The target is a bacterial methyltransferase type 11.

Target sequence: MLNLFEPGESDDGRIVTLKGDACRATAALAGADSPTEFDVVFSNSLIEHVGGHARRCELATEIRKLAPRHWVQTPYRYFPVEPHWLFPGMQFMPVAARTQVAKRWPLAHTRPSTTNEALDAVLWTELLSAAEMRDYFPGSTLLKERVMGLTKSLIAVR

Starting binder: QSAEEFARAFRRFLRWLIKEKGGYDFSAKVLIVDLIKGGPALILAEIPGRKLEEFFERIVRLFQ

All structures and binding outcomes here come from prediction, and none has been measured.

With p.Phe10Val/p.Leu31Ser/p.Leu52Arg, predicted binding is reduced relative to the starting design, which stays the parent until a variant beats it. Binder Leu31, on the first strand, rests against target Phe38 and Val41 and pairs its backbone with Val40 and Phe42. Serine loses all of this, and the binder docks differently. Val10 still reaches target Phe42, while Arg52 trades target Val40 for a salt bridge to Asp39, so position 31 is the likeliest cause.

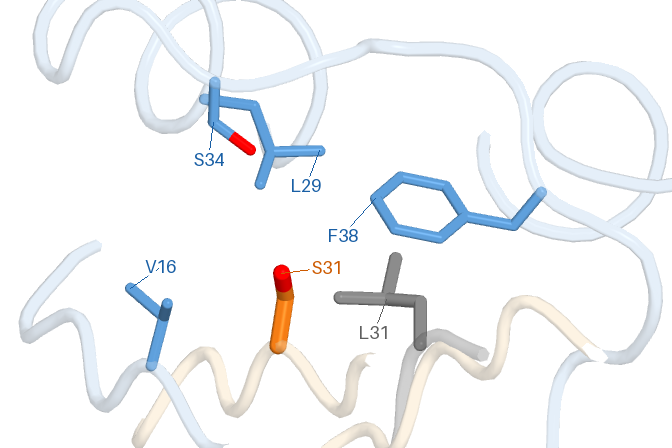
Position 31 in p.Leu31Ser, with the parent overlaid on the new pose: old side chain gray, new one orange, and target Val16, Leu29 and Phe38 blue. Only one of the repeated predictions is pictured each time, with dashes for its possible hydrogen bonds; only those that persist from model to model count as bonds in the text.

The modelled interface deteriorates sharply with p.Ser27Met/p.Lys29Phe/p.Ala45Ile. In the parent, Ser27 and Ala45 only graze the target, whereas Lys29 lies against target Phe38 and hydrogen-bonds through its backbone to Asp39. Disturbing that end of the strand may be costly, but the variant has no reliable pose to check.

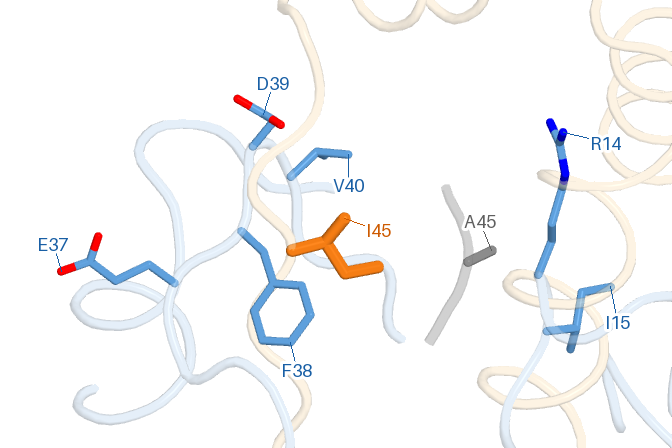
The p.Ala45Ile substitution, placed on the parent's pose near target Arg14, Ile15 and Phe38.

The variant p.Leu31His/p.Pro40Ala/p.Ile43Val is less likely to bind, by the model. Its placement is uncertain. Binder Pro40 and Ile43 have only marginal contacts to lose, so I suspect the polar histidine, which replaces a leucine nestled against hydrophobic target Phe38 and Val41.

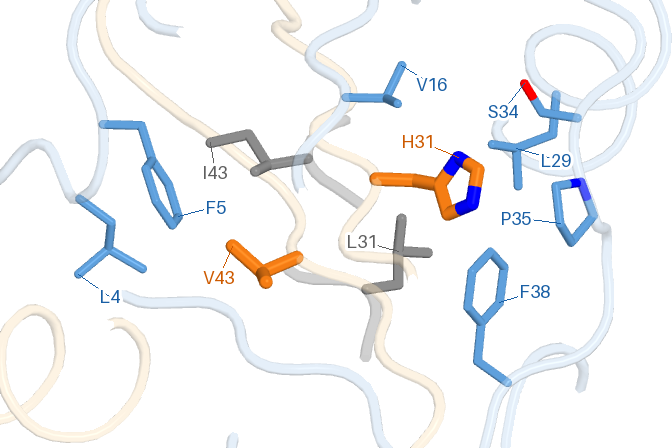
Substitutions p.Leu31His/p.Ile43Val on the parent's pose, with target Phe5, Val16, Leu29 and Phe38.

For p.Ala3Ser/p.Leu31Pro/p.Leu44Pro, predicted affinity falls steeply. No dependable complex emerges. Both parent leucines pair their backbones with target strands, and Leu44, on the second strand, also covers target Val16, Leu18, Leu29 and Phe38. Proline lacks an amide hydrogen and fits strands poorly, which probably matters more than the change at binder Ala3, beside target Gln73.

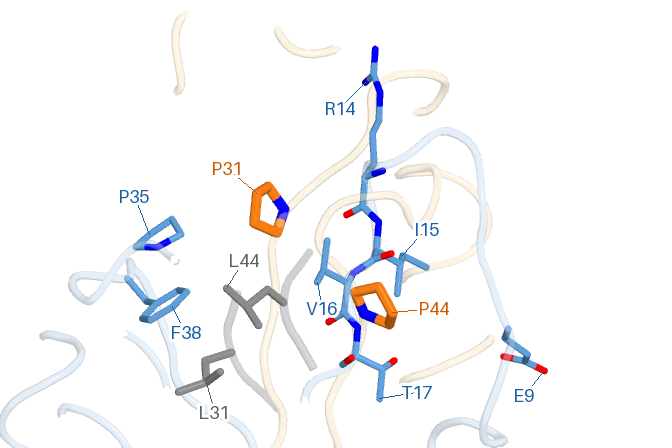
The prolines of p.Leu31Pro/p.Leu44Pro on the parent's pose, near target Ile15, Val16 and Phe38.

Predicted binding is essentially unchanged by p.Arg15Glu/p.Asp34Pro/p.Ile43Val, and the parent stays. The binder shifts, so that its Val43 meets target Phe5 and pairs with Phe42, and its Ala28 pairs with target Arg14 and Val16. Meanwhile binder Lys29 loses its bonds to target Asp39, and Glu15 approaches the like-charged target Glu9. Gains and losses appear to cancel.

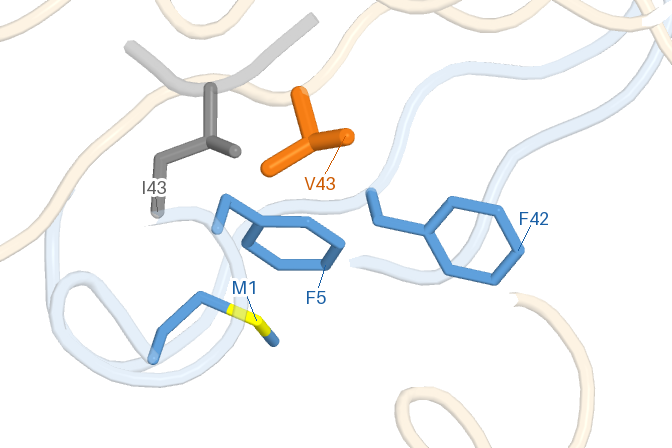
Target Met1, Phe5 and Phe42 around p.Ile43Val, with the parent overlaid on the new pose.

Combining p.Ala7Gly/p.Leu31Pro/p.Phe56Leu greatly reduces predicted binding. The model cannot settle on a pose. Proline again interrupts the pairing strand, though glycine may also loosen the first helix, and leucine may not replace Phe56 against target Phe42, Arg69 and Val157.

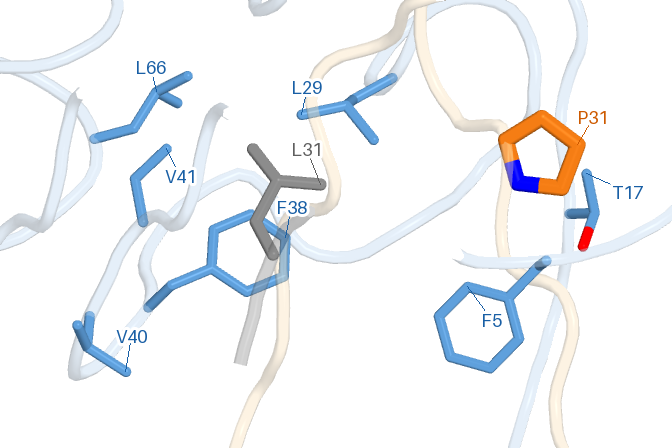
The p.Leu31Pro substitution on the parent's pose, among target Phe38, Val40 and Val41.

Predicted affinity falls with p.Val33Phe/p.Leu52Val/p.Glu53Tyr. Phe33 keeps the valine's contacts with target Ala22 and Leu46, but the binder shifts and the backbone bonds to target Phe42 and Ser43 disappear, perhaps because the ring is too bulky. On the second helix, Val52 no longer reaches target Val40, and Tyr53 gives up a salt bridge to target Arg69.

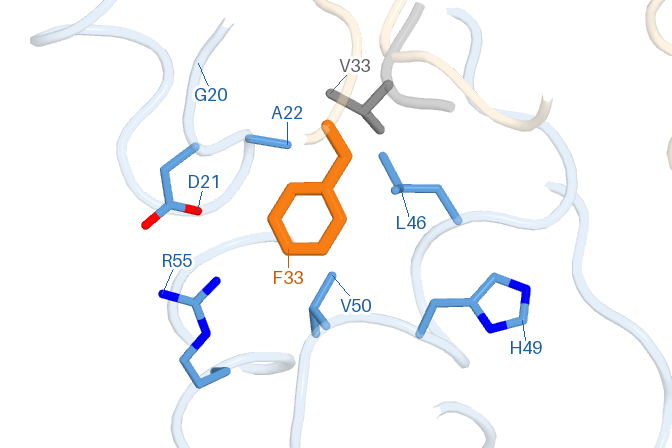
Target Asp21, Ala22, Leu46 and Val50 around p.Val33Phe, with the parent overlaid on the new pose.

With p.Ile36Leu/p.Ala41Thr/p.Ile43Val, predicted affinity holds about level, and nothing is carried forward. Binder positions 41 and 43 skim the target before and after, which may explain their tolerance. As the pose shifts, loop residue 36 leaves target Lys19 and binder Phe63 leaves target Trp71, while binder Leu62 picks up target Leu4.

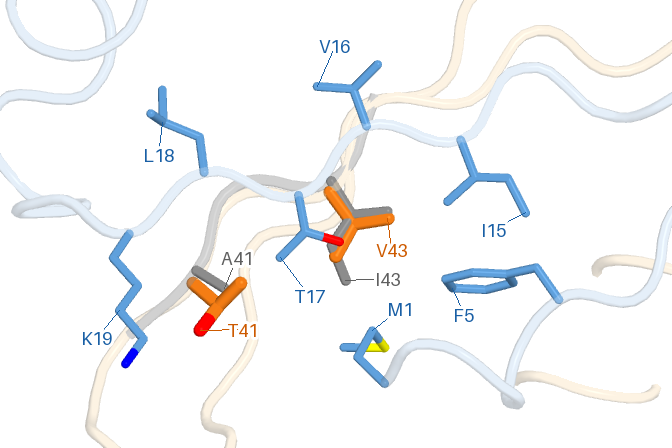
Substitutions p.Ala41Thr/p.Ile43Val alongside target Ile15 through Lys19.

The three tyrosines of p.Val30Tyr/p.Val33Tyr/p.Phe55Tyr make binding less likely, by the model. The parent's valines fit against target Val40, Ala22 and Leu46, while its Phe55 has no stable contact. Without a trustworthy pose, crowding along the first strand is only a guess, though it agrees with the earlier aromatic at position 33.

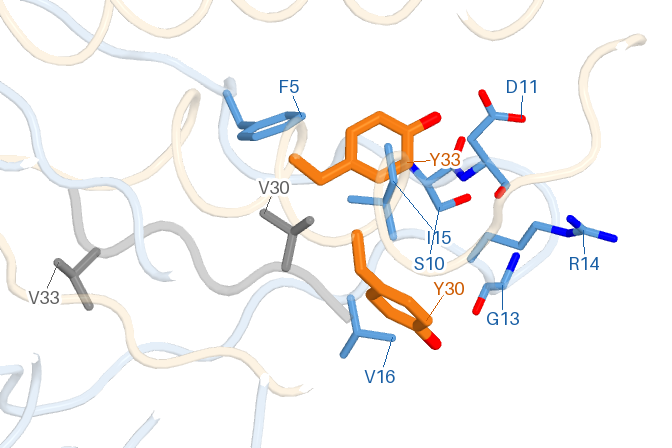
Substitutions p.Val30Tyr/p.Val33Tyr on the parent's pose, with target Phe5, Arg14, Ile15 and Val16.

With p.Asp34Asn/p.Leu42Phe/p.Phe56Tyr, the modelled interface improves, and this variant becomes the parent. Binder Phe42 retains the backbone bond to target Leu18 and the contacts with Ala25 and Leu29, and spreads onto Leu18, Lys19, Gly20, Ala22 and Ala28. A surface rich in such small residues has room for a ring. Asn34 hydrogen-bonds to the backbone of target Asn44, which aspartate only brushes, and Tyr56 keeps target Arg69 and Val157 but loses target Phe42. No one substitution can be given the credit.

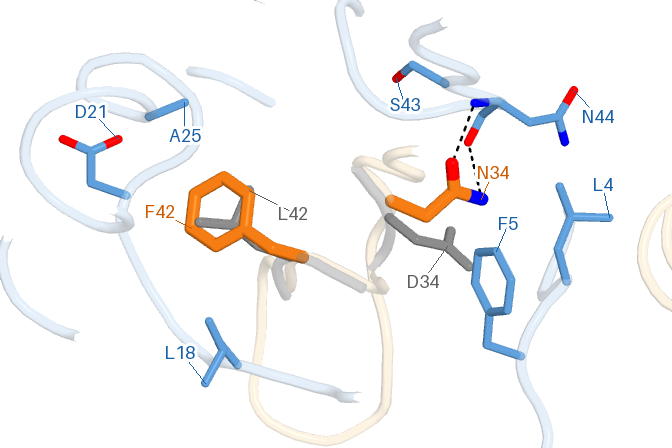
Substitutions p.Asp34Asn/p.Leu42Phe with target Leu18, Ala25, Ser43 and Asn44.

The variant p.Asn34Asp/p.Phe42Leu/p.Leu44Ile leaves predicted binding about the same and is not kept. The two reversions remove the bond to target Asn44 and narrow the footprint of binder residue 42. Ile44 preserves pairing with target Val16 and adds Leu29, and binder Lys21 gains a salt bridge to target Asp12. Either these gains compensate, or the reverted residues matter less than their contacts suggest.

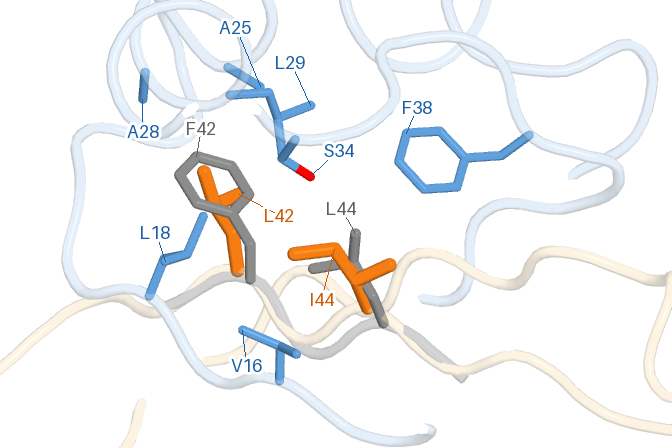
Substitutions p.Phe42Leu/p.Leu44Ile beside target Val16, Leu18, Ala25 and Leu29.

Predicted affinity drops a long way with p.Leu31Ser/p.Glu46Phe/p.Ile59Leu. Ser31 again loses the leucine's packing and its pairing with target Val40 and Phe42, and the binder sits differently. Phe46 finds target Pro35 and Phe38, and residue 59 stays on target Trp71, so suspicion returns to the missing leucine.

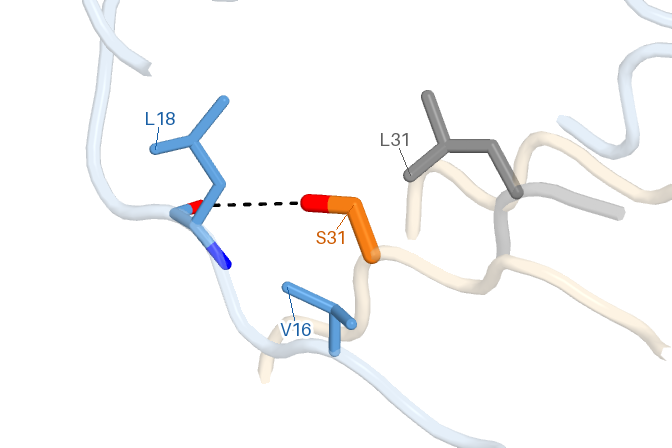
Target Val16 and Leu18 near p.Leu31Ser, with the parent overlaid on the new pose.

For p.Phe10Gln/p.Ala28Ser/p.Ile32Val, the modelled interface is about as good as the parent's, and the parent is retained. Gln10 and Val32 lose target Trp71 and Phe5 respectively, yet both still touch target Phe42, and Ser28 remains peripheral. Those lost contacts seem dispensable.

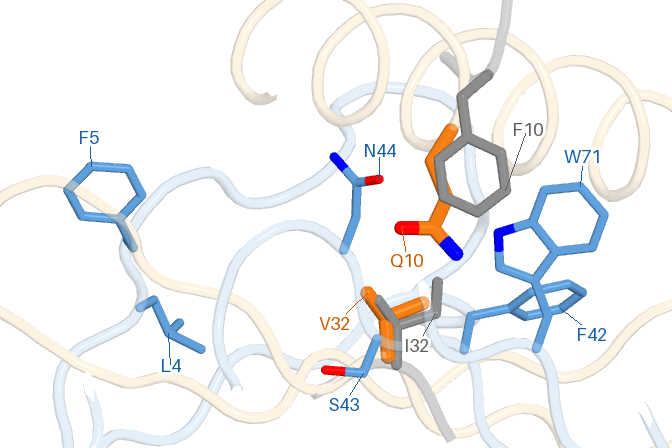
Substitutions p.Phe10Gln/p.Ile32Val with target Phe5, Phe42 and Trp71.

Introducing p.Val33Ile/p.Asn34Ser/p.Glu46Arg reduces predicted binding. Ile33 lacks the valine's backbone bonds to target Phe42 and Ser43, Ser34 moves from target Asn44 to Asn3, and Arg46 settles on target Phe38. The shift also unpairs binder Lys29 from target Asp39 and Val40. Even one extra carbon at position 33 may upset the strand, though that change is not tested alone.

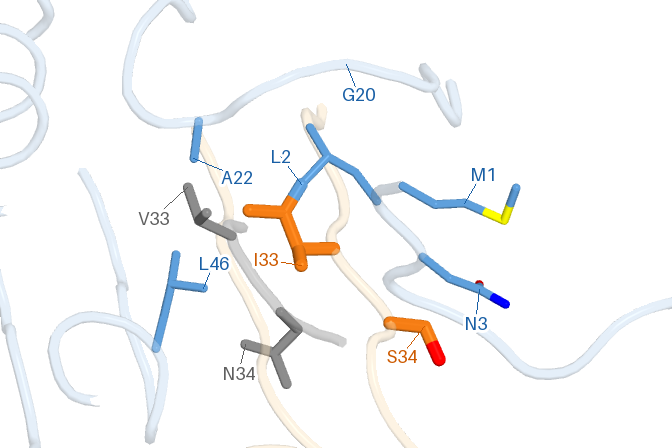
Target Leu2, Asn3 and Ala22 around p.Val33Ile/p.Asn34Ser, with the parent overlaid on the new pose.

With p.Ile36Leu/p.Gly38Tyr/p.Tyr56Phe, predicted affinity rises sharply, making this the new parent. The substituted residues' own contacts do not explain it: Leu36 gives up target Phe5 and Lys19, its loop neighbour Tyr38 only grazes Lys19, and Phe56 has no lasting contact. The benefit may come from the accompanying shift, which brings binder Gln1 onto target Ser45 and binder Phe6 onto target Phe42.

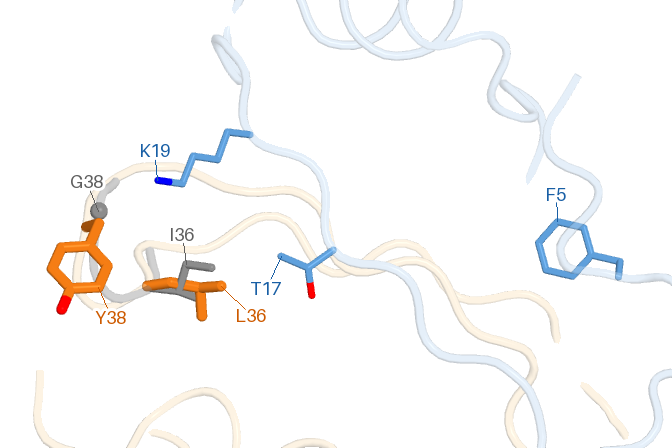
Substitutions p.Ile36Leu/p.Gly38Tyr near target Phe5, Thr17 and Lys19.

The variant p.Glu20Gln/p.Lys29His/p.Ile32Glu is much less likely to bind, by the model. Gln20 loses the salt bridge to target Arg69, and His29 keeps target Phe38 but loses the pairing with Asp39 and Val40. In the altered pose, Glu32 leaves target Phe42 and pairs with Leu18 instead. A charge is plausibly unwelcome on that aromatic surface, but all three changes could contribute.

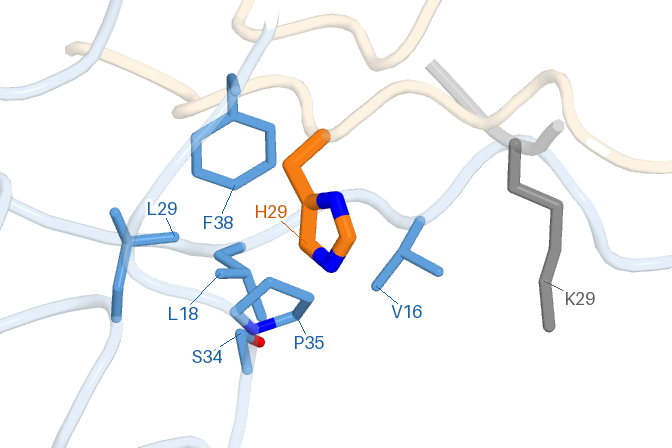
Target Val16, Leu29 and Phe38 around p.Lys29His, with the parent overlaid on the new pose.

Under p.Arg8Tyr/p.Arg12Asn/p.Arg58Tyr, the modelled interface deteriorates badly. Removing Arg8 relieves a like-charge approach to target Lys152, but the short Asn12 loses target Trp71 and Glu145. Tyr58 turns to target Leu2 and Leu4, abandoning the arginine's contact with Ile15 and its hydrogen bonds to the backbone of Asp12 and Gly13. Binder Gln1 and Phe6 also lose their recently gained contacts.

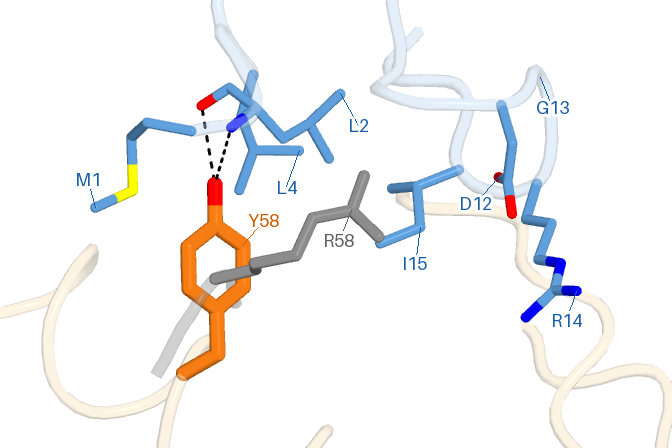
The p.Arg58Tyr substitution with target Leu2, Leu4, Asp12, Gly13 and Ile15.

Predicted binding hardly moves with p.Arg8Phe/p.Arg12Glu/p.Lys51Thr, so the parent stands. Phe8 and Thr51 make little or no contact, Glu12 still lies against target Trp71, and binder Arg58 gains a salt bridge to target Asp12. Positions 8 and 12 evidently can do without arginine, which suggests that the previous loss stems from Tyr58 or from the particular replacements at those two sites.

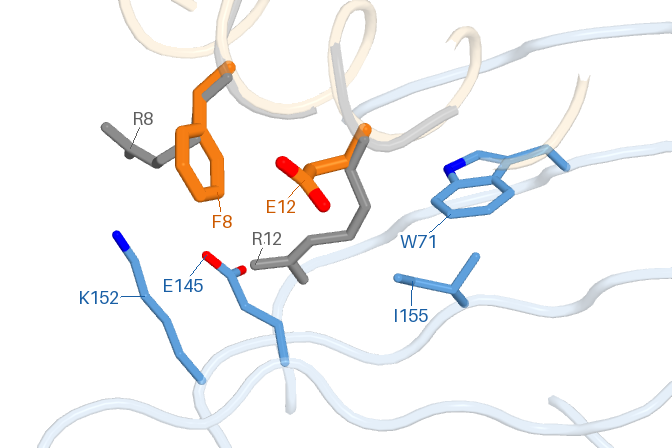
Substitutions p.Arg8Phe/p.Arg12Glu near target Trp71, Glu145 and Lys152.

The best design overall is the starting binder with p.Asp34Asn/p.Ile36Leu/p.Gly38Tyr/p.Leu42Phe. Its interface is confidently modelled, and its predicted binding is greatly improved over the start.

Final sequence: QSAEEFARAFRRFLRWLIKEKGGYDFSAKVLIVNLLKYGPAFILAEIPGRKLEEFFERIVRLFQ

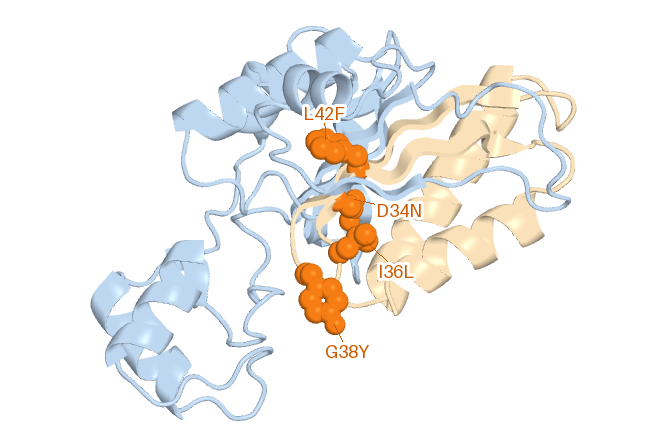
The whole final complex, with the target pale blue, the binder pale orange and side chains that differ from the start as orange spheres.

Against this target, the predictions favor two binder strands that pair with exposed backbone: residues 29 to 33 along target Asp39 to Ser43, and residues 42 and 44 along target Leu18 and Val16. On the first strand, they favor keeping Lys29, leucine at 31, a hydrophobic residue at 32 and a compact valine at 33. On the second, they favor hydrophobic side chains at 42 and 44, facing target Ala25, Leu29 and Phe38. Binder Phe42 and Asn34 add contacts, though neither appears essential.

The helices support this core in the final model. Binder Phe6, Phe10, Phe13 and Trp16 cover the patch around target Val40, Phe42 and Trp71, Glu20 pairs with target Arg69, and Arg58 holds the target loop at Asp12 and Gly13. The changes to avoid, each seen only in combination with others, are proline at 31 or 44, polar residues at 31, a charge at 32, extra bulk at 33, and replacement of Lys29 or Arg58.